The target is an MmcQ/YjbR family DNA-binding protein from the Rhizobium/Agrobacterium group, and the binder is a 112-residue nanobody (VHH). Residues are numbered sequentially along each chain, without an antibody numbering scheme.

Target sequence: MRTEDLEKWAMSLPGAVESAHFGKRDFRVGKRIFMSLPEAGRAVVKFTPDQQKLFLETEPGVCAAVPGGWGAKGWTSVYFADAEEDIIGHVMETAWRNVAPKGLLKPAHQAE

Starting nanobody: EVQLVESGGGLVQAGGSLRLSCVASGITIDGTFMAWYRQPPGNERDWVATIGEVLILYADSVKGRFTVSRDNAKNTLYLQMNSLEPEDTATYYCWDRNNRIWGQGTLVTVSS

Modelled complex:
């Protein structure tokens, strides 16, 4: 999947805004980063440690813990270029939900 | 038992429309990450569309023609397919990514 597609998907999330941090692009909701783009083909997302463990077990070719203490806190590299799109959508929504303000979380809204 | 059952496939002329249904039993699909895939004859399964709690994503080949939706009260996932082309001929599968369950598929044939 191309970086342009990843960006469009990130911006489709409620309350998402694009920003930059030390010259690197990131995506935020409620002033918190849910995804960053430190280099081509690799995104970094914030998971809980339990979510990270699950994704590392189920998607080991796509997800890897960031080295060191940041990885231990749940920061996870996502190699999106050759990954299946629905995996990346699931990863992105999970990270967004972890930091989104409660007012944006809709526990039981039926689609029309 | 947990299962997904697709229906609504059939033979349709190019330019026509079909609505596919995927009825879930044994699980609730509310808030889950669901997808449609298709497998053209003699080819690999291709991603078509994904619906999460907040994300709705489409493959480039179906954007503007296909609409994925979910009716939580009926525990049913839908795929509305408009402006069908012969290249849309495939067996269509629903996929529950959270529970890792495939449906059995419904065949769509688009004649020229």
């Amino acid at each position: 999947m191309r970086t342009e597609d990843l960006e469009k998907w990130a911006m489709s999330l409620p309350g998402a805004v694009e920003s930059a941090h030390f010259g690197k692009r990131d995506f935020r909701v409620g002033k918190r980063i849910f995804m960053s783009l430190p280099e081509a083909g690799r995104a970094v997302v914030k998971f809980t440690p339990d979510q990270q463990k699950l994704f590392l077990e189920t998607e080991p070719g796509v997800c890897a813990a960031v080295p060191g203490g940041w990885g231990a806190k749940g920061w996870t590299s996502v190699y999106f270029a050759d990954a299946e799109e629905d995996i990346i959508g699931h990863v992105m929504e999970t990270a967004w939900r972890n930091v989104a303000p409660k007012g944006l979380l809709k526990p039981a809204h039926q689609a029309e | 038992e947990v299962q997904l059952v697709e229906s609504g496939g059939g033979l349709v002329q190019a330019g026509g429309s079909l609505r596919l249904s995927c009825v879930a039993s044994g699980i609730t699909i509310d808030g889950t990450f669901m997808a449609w895939y298709r497998q053209p004859p003699g080819n690999e399964r291709d991603w078509v569309a994904t619906i999460g709690e907040v994300l709705i994503l489409y493959a480039d080949s179906v954007k503007g023609r296909f609409t994925v939706s979910r009716d939580n009260a009926k525990n049913t996932l839908y795929l509305q397919m408009n402006s069908l082309e012969p290249e849309d001929t495939a067996t269509y599968y629903c996929w529950d990514r959270n529970n890792r369950i495939w449906g059995q598929g419904t065949l769509v044939t688009v004649s020229s």

The site centres on a target helix carrying D86, G89, H90, E93, W96 and R97, flanked by W9, L13 and P14 on one side and T58 and E59 on the other. The starting nanobody meets it with all three CDRs and part of the framework. Every structure and binding effect described here is computed by a model, not measured. Each step mutates the working design, the best one so far, and is compared with it.

## Step 1: E53->L

E53->L, in CDR2, is predicted to improve binding. The glutamate forms a salt bridge with target R97 but also lies near the like charge of target E93. Leucine keeps the backbone hydrogen bond to E93, packs against target R97, L105, K106 and P107, and pairs its backbone with that of target A108.

Elsewhere, binder G31 gains a backbone hydrogen bond to target R97, and binder I56 and R70 reach target H109 and A111. Relief of charge repulsion and a nonpolar surface for the target's C-terminal loop probably outweigh the lost salt bridge. L53 enters the working design.

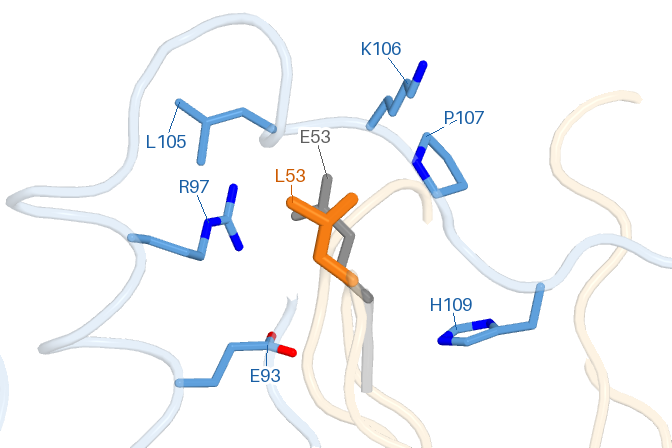
E53->L beside target E93, R97, L105, K106, P107 and H109, with the old side chain in gray, the new one in orange and target residues in blue. Dashes in these pictures mark polar contacts in a single prediction; the text follows the consensus of the predictions, so the two can differ.

## Step 2: R100->V

R100->V, in CDR3, brings a predicted gain. Arginine packs on target T58 and forms a salt bridge with target E59, while valine retains only the packing. Binder R97 and N98 now hydrogen bond to target H90, and binder W47 packs on target D86, although binder R70 and Y78 lose touch with target A111. The shorter side chain may let CDR3 settle better against the helix. V100 is carried forward.

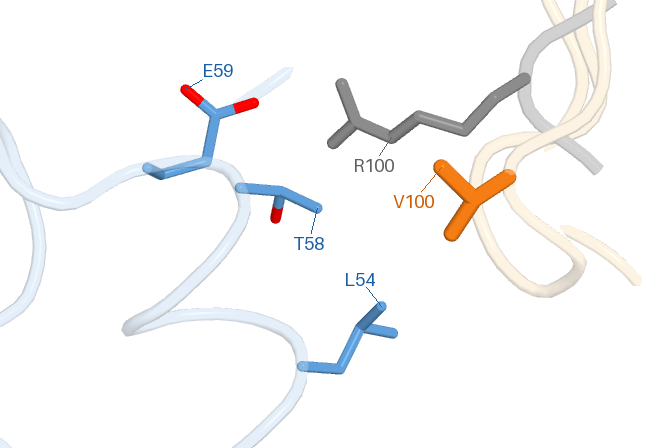
R100->V with target L54, T58 and E59.

## Step 3: G31->E

G31->E, in CDR1, is predicted to impair binding. Glutamate keeps glycine's backbone hydrogen bond to target R97 and adds a salt bridge with the same residue, so the contacts do not explain the loss. One possibility is that stripping water from a new charge, on a helix already rich in acids, costs more than the bridge returns. G31 stays.

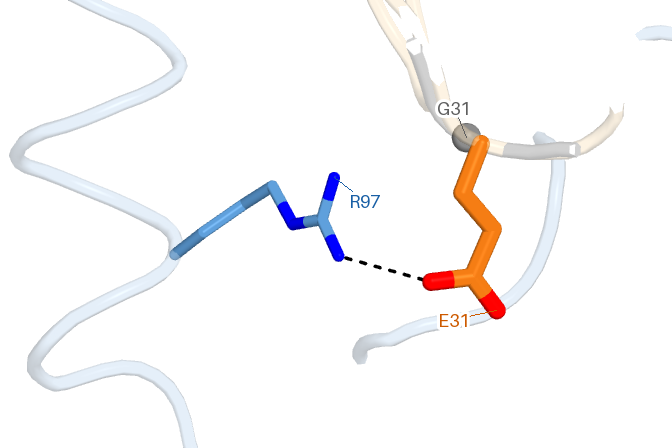
G31->E with target R97.

## Step 4: F33->T

F33->T, also in CDR1, gives a large predicted loss. The phenylalanine lies across target G89, H90 and E93, where the glycine's lack of a side chain leaves room for a flat ring. Threonine packs on and hydrogen bonds to H90 alone.

Binder W95 gains a hydrogen bond to target D86, but binder W47 loses its packing there, and binder R97 and N98 lose their hydrogen bonds to H90. The ring seems both to cover the helix and to help position its neighbours, and the working design keeps it.

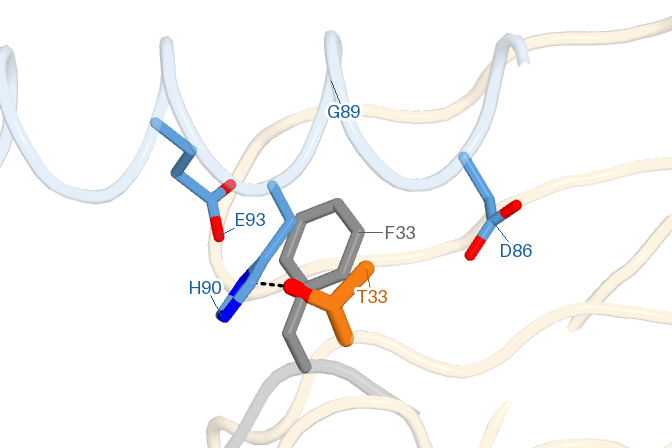
F33->T with target D86, G89, H90 and E93.

## Step 5: W95->R

With W95->R, at the base of CDR3, binding is predicted to improve. Both side chains only graze target E59 and D86. Nearby, binder Y37 begins to pack on target E84, and binder T50 trades packing on D86 for a hydrogen bond to it. Direct contacts at position 95 do not account for the gain, but a positive charge plausibly suits these acidic surroundings. R95 joins the working design.

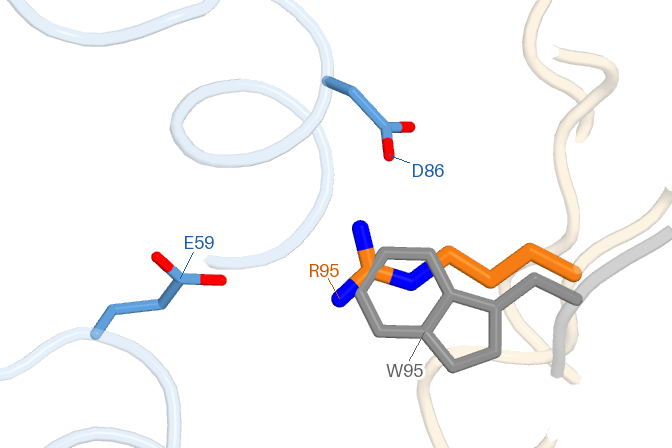
W95->R with target E59 and D86.

## Step 6: N98->V

The CDR3 mutation N98->V leads to a predicted loss. The asparagine amide hydrogen bonds to target H90. Valine has no polar group to do so and makes only glancing contact with target L54 and H90. The likely cost is a hydrogen bond given up with little packing in return, and N98 is retained.

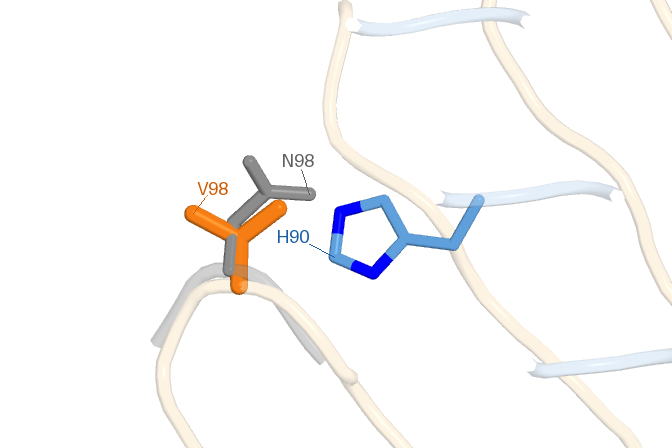
N98->V with target H90.

## Step 7: V54->K

V54->K, in CDR2, is predicted to impair binding. Valine packs among target P14, E93 and W96. Lysine keeps the P14 and W96 contacts and the backbone hydrogen bond to E93, and adds hydrogen bonds to the backbone of target L104 and K106. However, it no longer packs on E93, and binder L53 loses its packing on K106. A compact nonpolar side chain appears to fit this partly hydrophobic spot better than a long charged one. V54 remains.

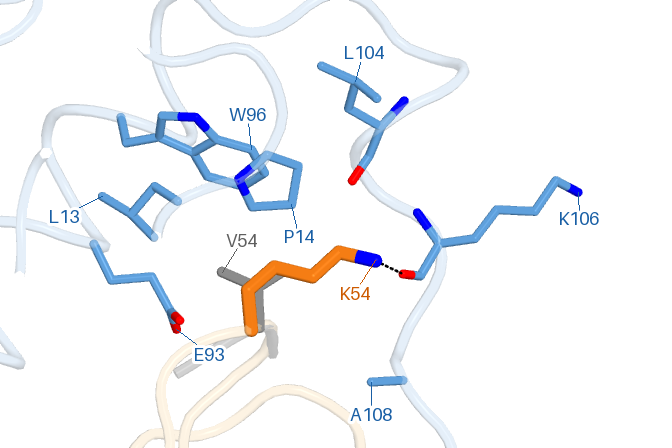
V54->K with target L13, P14, E93, W96, L104, K106 and A108.

## Step 8: I51->G

A predicted loss follows I51->G in CDR2. Isoleucine packs on target H109, whereas glycine makes no lasting contact. Binder T50 regains packing on target D86, but binder G31 loses its hydrogen bond to target R97, and binder Y37 loses both a hydrogen bond and packing with target E84. These scattered changes suggest that the isoleucine also braces the nanobody's binding face, which a flexible glycine cannot do. I51 is kept.

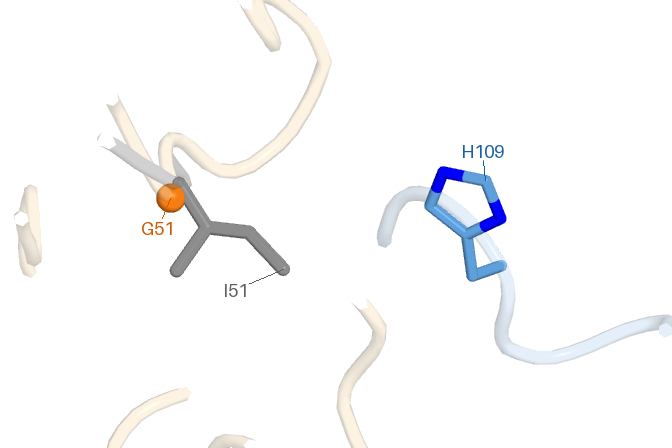
I51->G with target H109.

## Step 9: T50->S

T50->S, at the start of CDR2, yields a predicted gain. Threonine and serine both hydrogen bond to target D86, and the one change elsewhere is that binder I51 stops packing on target H109. The contacts offer no clear reason for the gain, though losing a methyl group may ease the fit of the hydroxyl against the aspartate. The working design takes on S50.

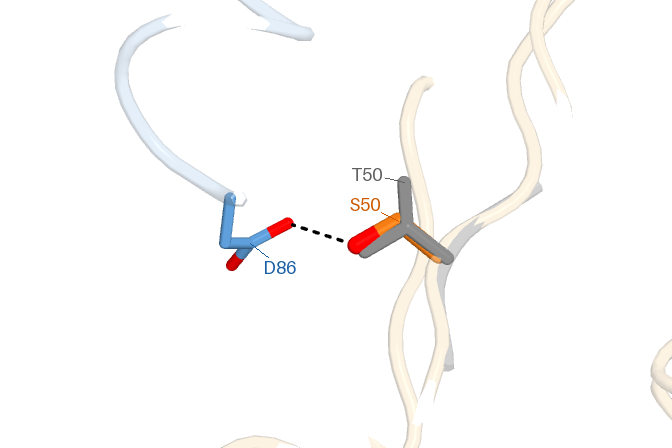
T50->S with target D86.

## Step 10: L55->W

L55->W, in CDR2, is predicted to impair binding. Leucine packs between target L13 and G89 while its backbone hydrogen bonds to target E93. Tryptophan preserves all of this, also packs on target W9 and M92, and hydrogen bonds to target S12. The added contacts do not explain a loss, but the bulky indole may be a strained fit in a space that leucine already fills well. L55 stays in place.

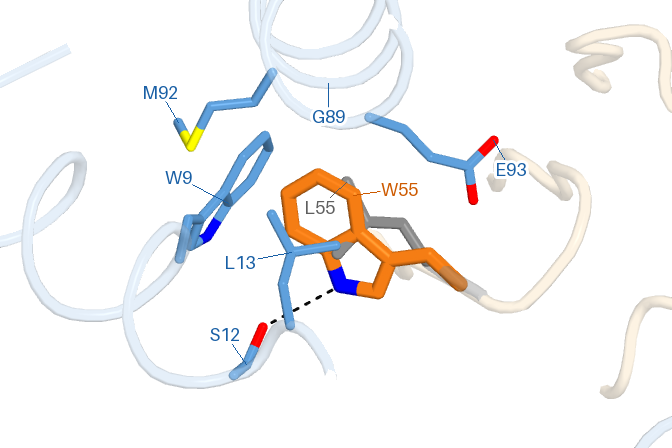
L55->W with target W9, S12, L13, G89, M92 and E93.

## Step 11: I56->V

I56->V, in CDR2, leaves predicted binding about the same. In the working design the isoleucine rests on target A108, and the shorter valine rests on target H109 instead. One small contact with the C-terminal loop apparently substitutes for another, and the mutation is not adopted.

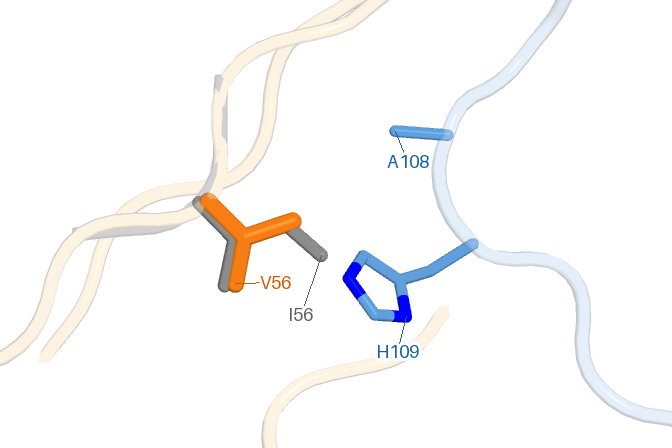
I56->V with target A108 and H109.

## Step 12: F33->I

F33->I is predicted to impair binding severely. Isoleucine still packs on target H90 and E93 but lacks the ring's contact with target G89. Binder R95, which forms a salt bridge with target D86 in the current working design, loses that bridge. Since isoleucine is nonpolar and fails much as threonine does, shape probably matters here beyond hydrophobicity. F33 is retained.

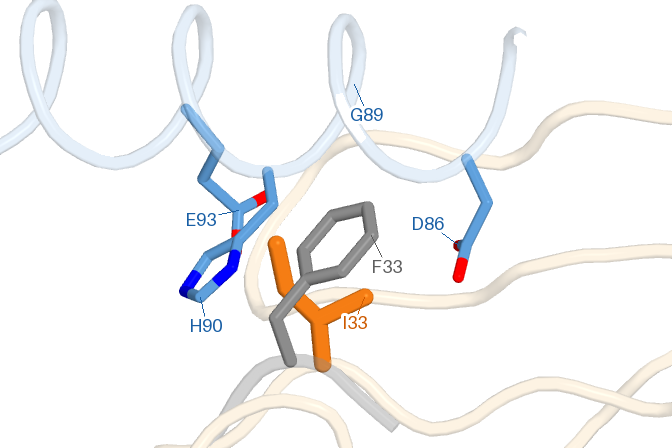
F33->I with target D86, G89, H90 and E93.

## Step 13: G31->M

G31->M makes no appreciable difference to predicted binding. The backbone hydrogen bond to target R97 persists, and the methionine side chain adds no contact. The position evidently has room for a side chain, which suggests that the loss with glutamate comes from charge rather than size. The working design keeps G31.

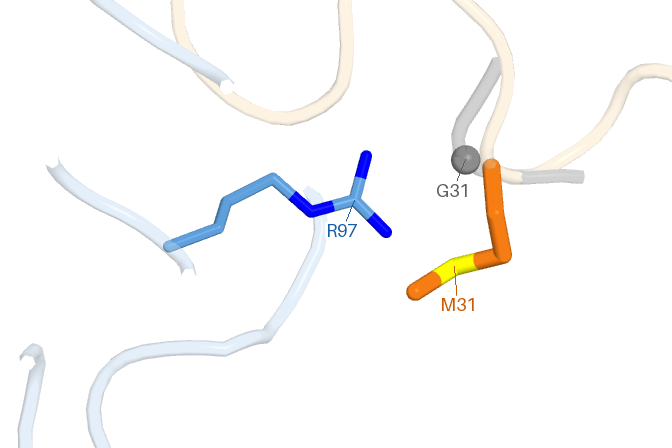
G31->M with target R97.

## Step 14: I56->L

With I56->L, predicted binding is essentially unchanged. Isoleucine packs on target A108, while leucine hardly reaches it. That this contact can fade at no evident cost suggests that it contributes little. I56 stays.

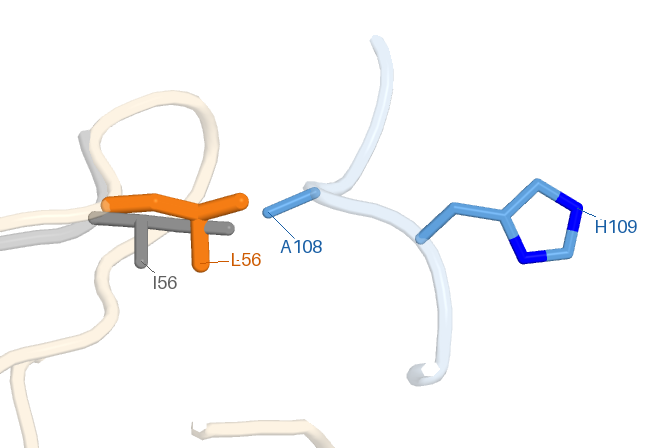
I56->L with target A108 and H109.

## Step 15: F33->L

F33->L results in a large predicted loss. Of the ring's target partners, G89, H90 and E93, leucine packs only on H90. The surrounding interface also shifts: binder R95 and R97 form salt bridges with target E84, while binder Y37 loses its hold on E84 and binder G31 loses its hydrogen bond to target R97.

Threonine, isoleucine and leucine all miss G89 and all disturb other contacts, which points to the broad aromatic ring as an anchor for the interface. F33 remains.

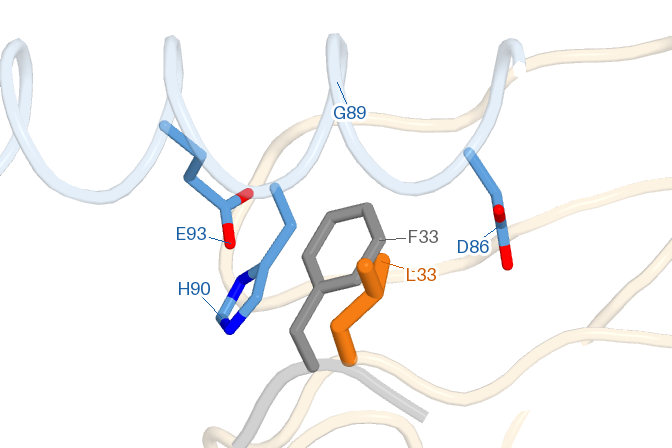
F33->L with target D86, G89, H90 and E93.

## Step 16: I56->T

I56->T is close to neutral for predicted binding. Threonine packs on target H109 in place of isoleucine's contact with target A108, and binder L53 loses its packing on target K106. A small polar residue does about as well as the nonpolar ones, as expected of a position at the rim of the interface. The mutation is not carried forward.

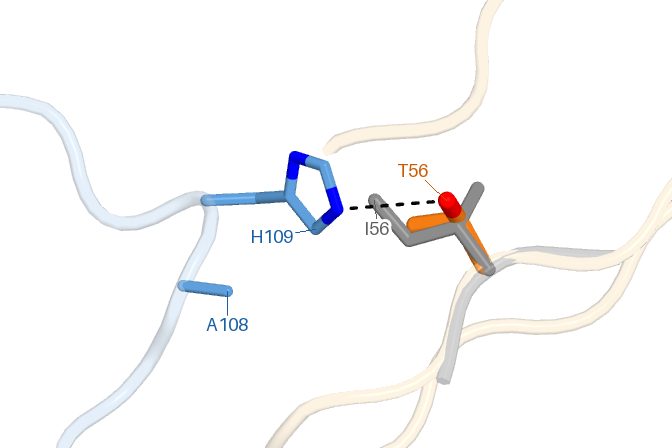
I56->T with target A108 and H109.

## The final design

The best design overall is the one reached in step 9, carrying T50->S + E53->L + W95->R + R100->V. It shows a large predicted gain over the starting nanobody, and its interface is modelled with confidence.

Final nanobody: EVQLVESGGGLVQAGGSLRLSCVASGITIDGTFMAWYRQPPGNERDWVASIGLVLILYADSVKGRFTVSRDNAKNTLYLQMNSLEPEDTATYYCRDRNNVIWGQGTLVTVSS

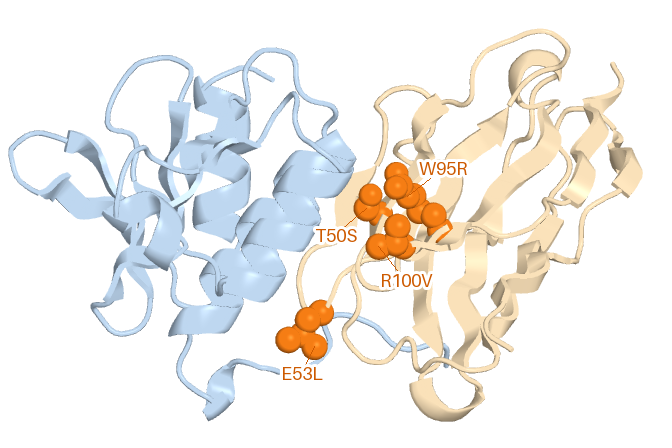
The whole final complex, with the target in pale blue, the binder in pale orange and the side chains that differ from the start as orange spheres.

## What this target wants from a binder

The predictions favor an aromatic ring at binder position 33, lying over target G89, H90 and E93. This is the most sensitive position tested, and none of the smaller replacements comes close to phenylalanine.

In CDR2, they favor moderately sized nonpolar side chains. Binder L53 sits against target R97 and the C-terminal loop, V54 against target P14 and W96, and L55 against target L13 and G89, while the backbone of all three hydrogen bonds to target E93. Binder I51 appears to support this face.

The acidic patch of target E59, E84 and D86 is best met in the models by hydrogen bond donors and positive charge, supplied by binder Y37, S50, R95 and R97, although Y37 and R97 are never varied. Binder N98 provides a polar partner for target H90. Position 100 does better with valine than with arginine, and position 56 tolerates every substitution tried.

The predictions argue against glutamate at binder positions 31 and 53, lysine at 54, tryptophan at 55, glycine at 51 and valine at 98. Extra salt bridges and hydrogen bonds do not reliably improve predicted binding on this surface, where a good fit against the central helix seems to matter more.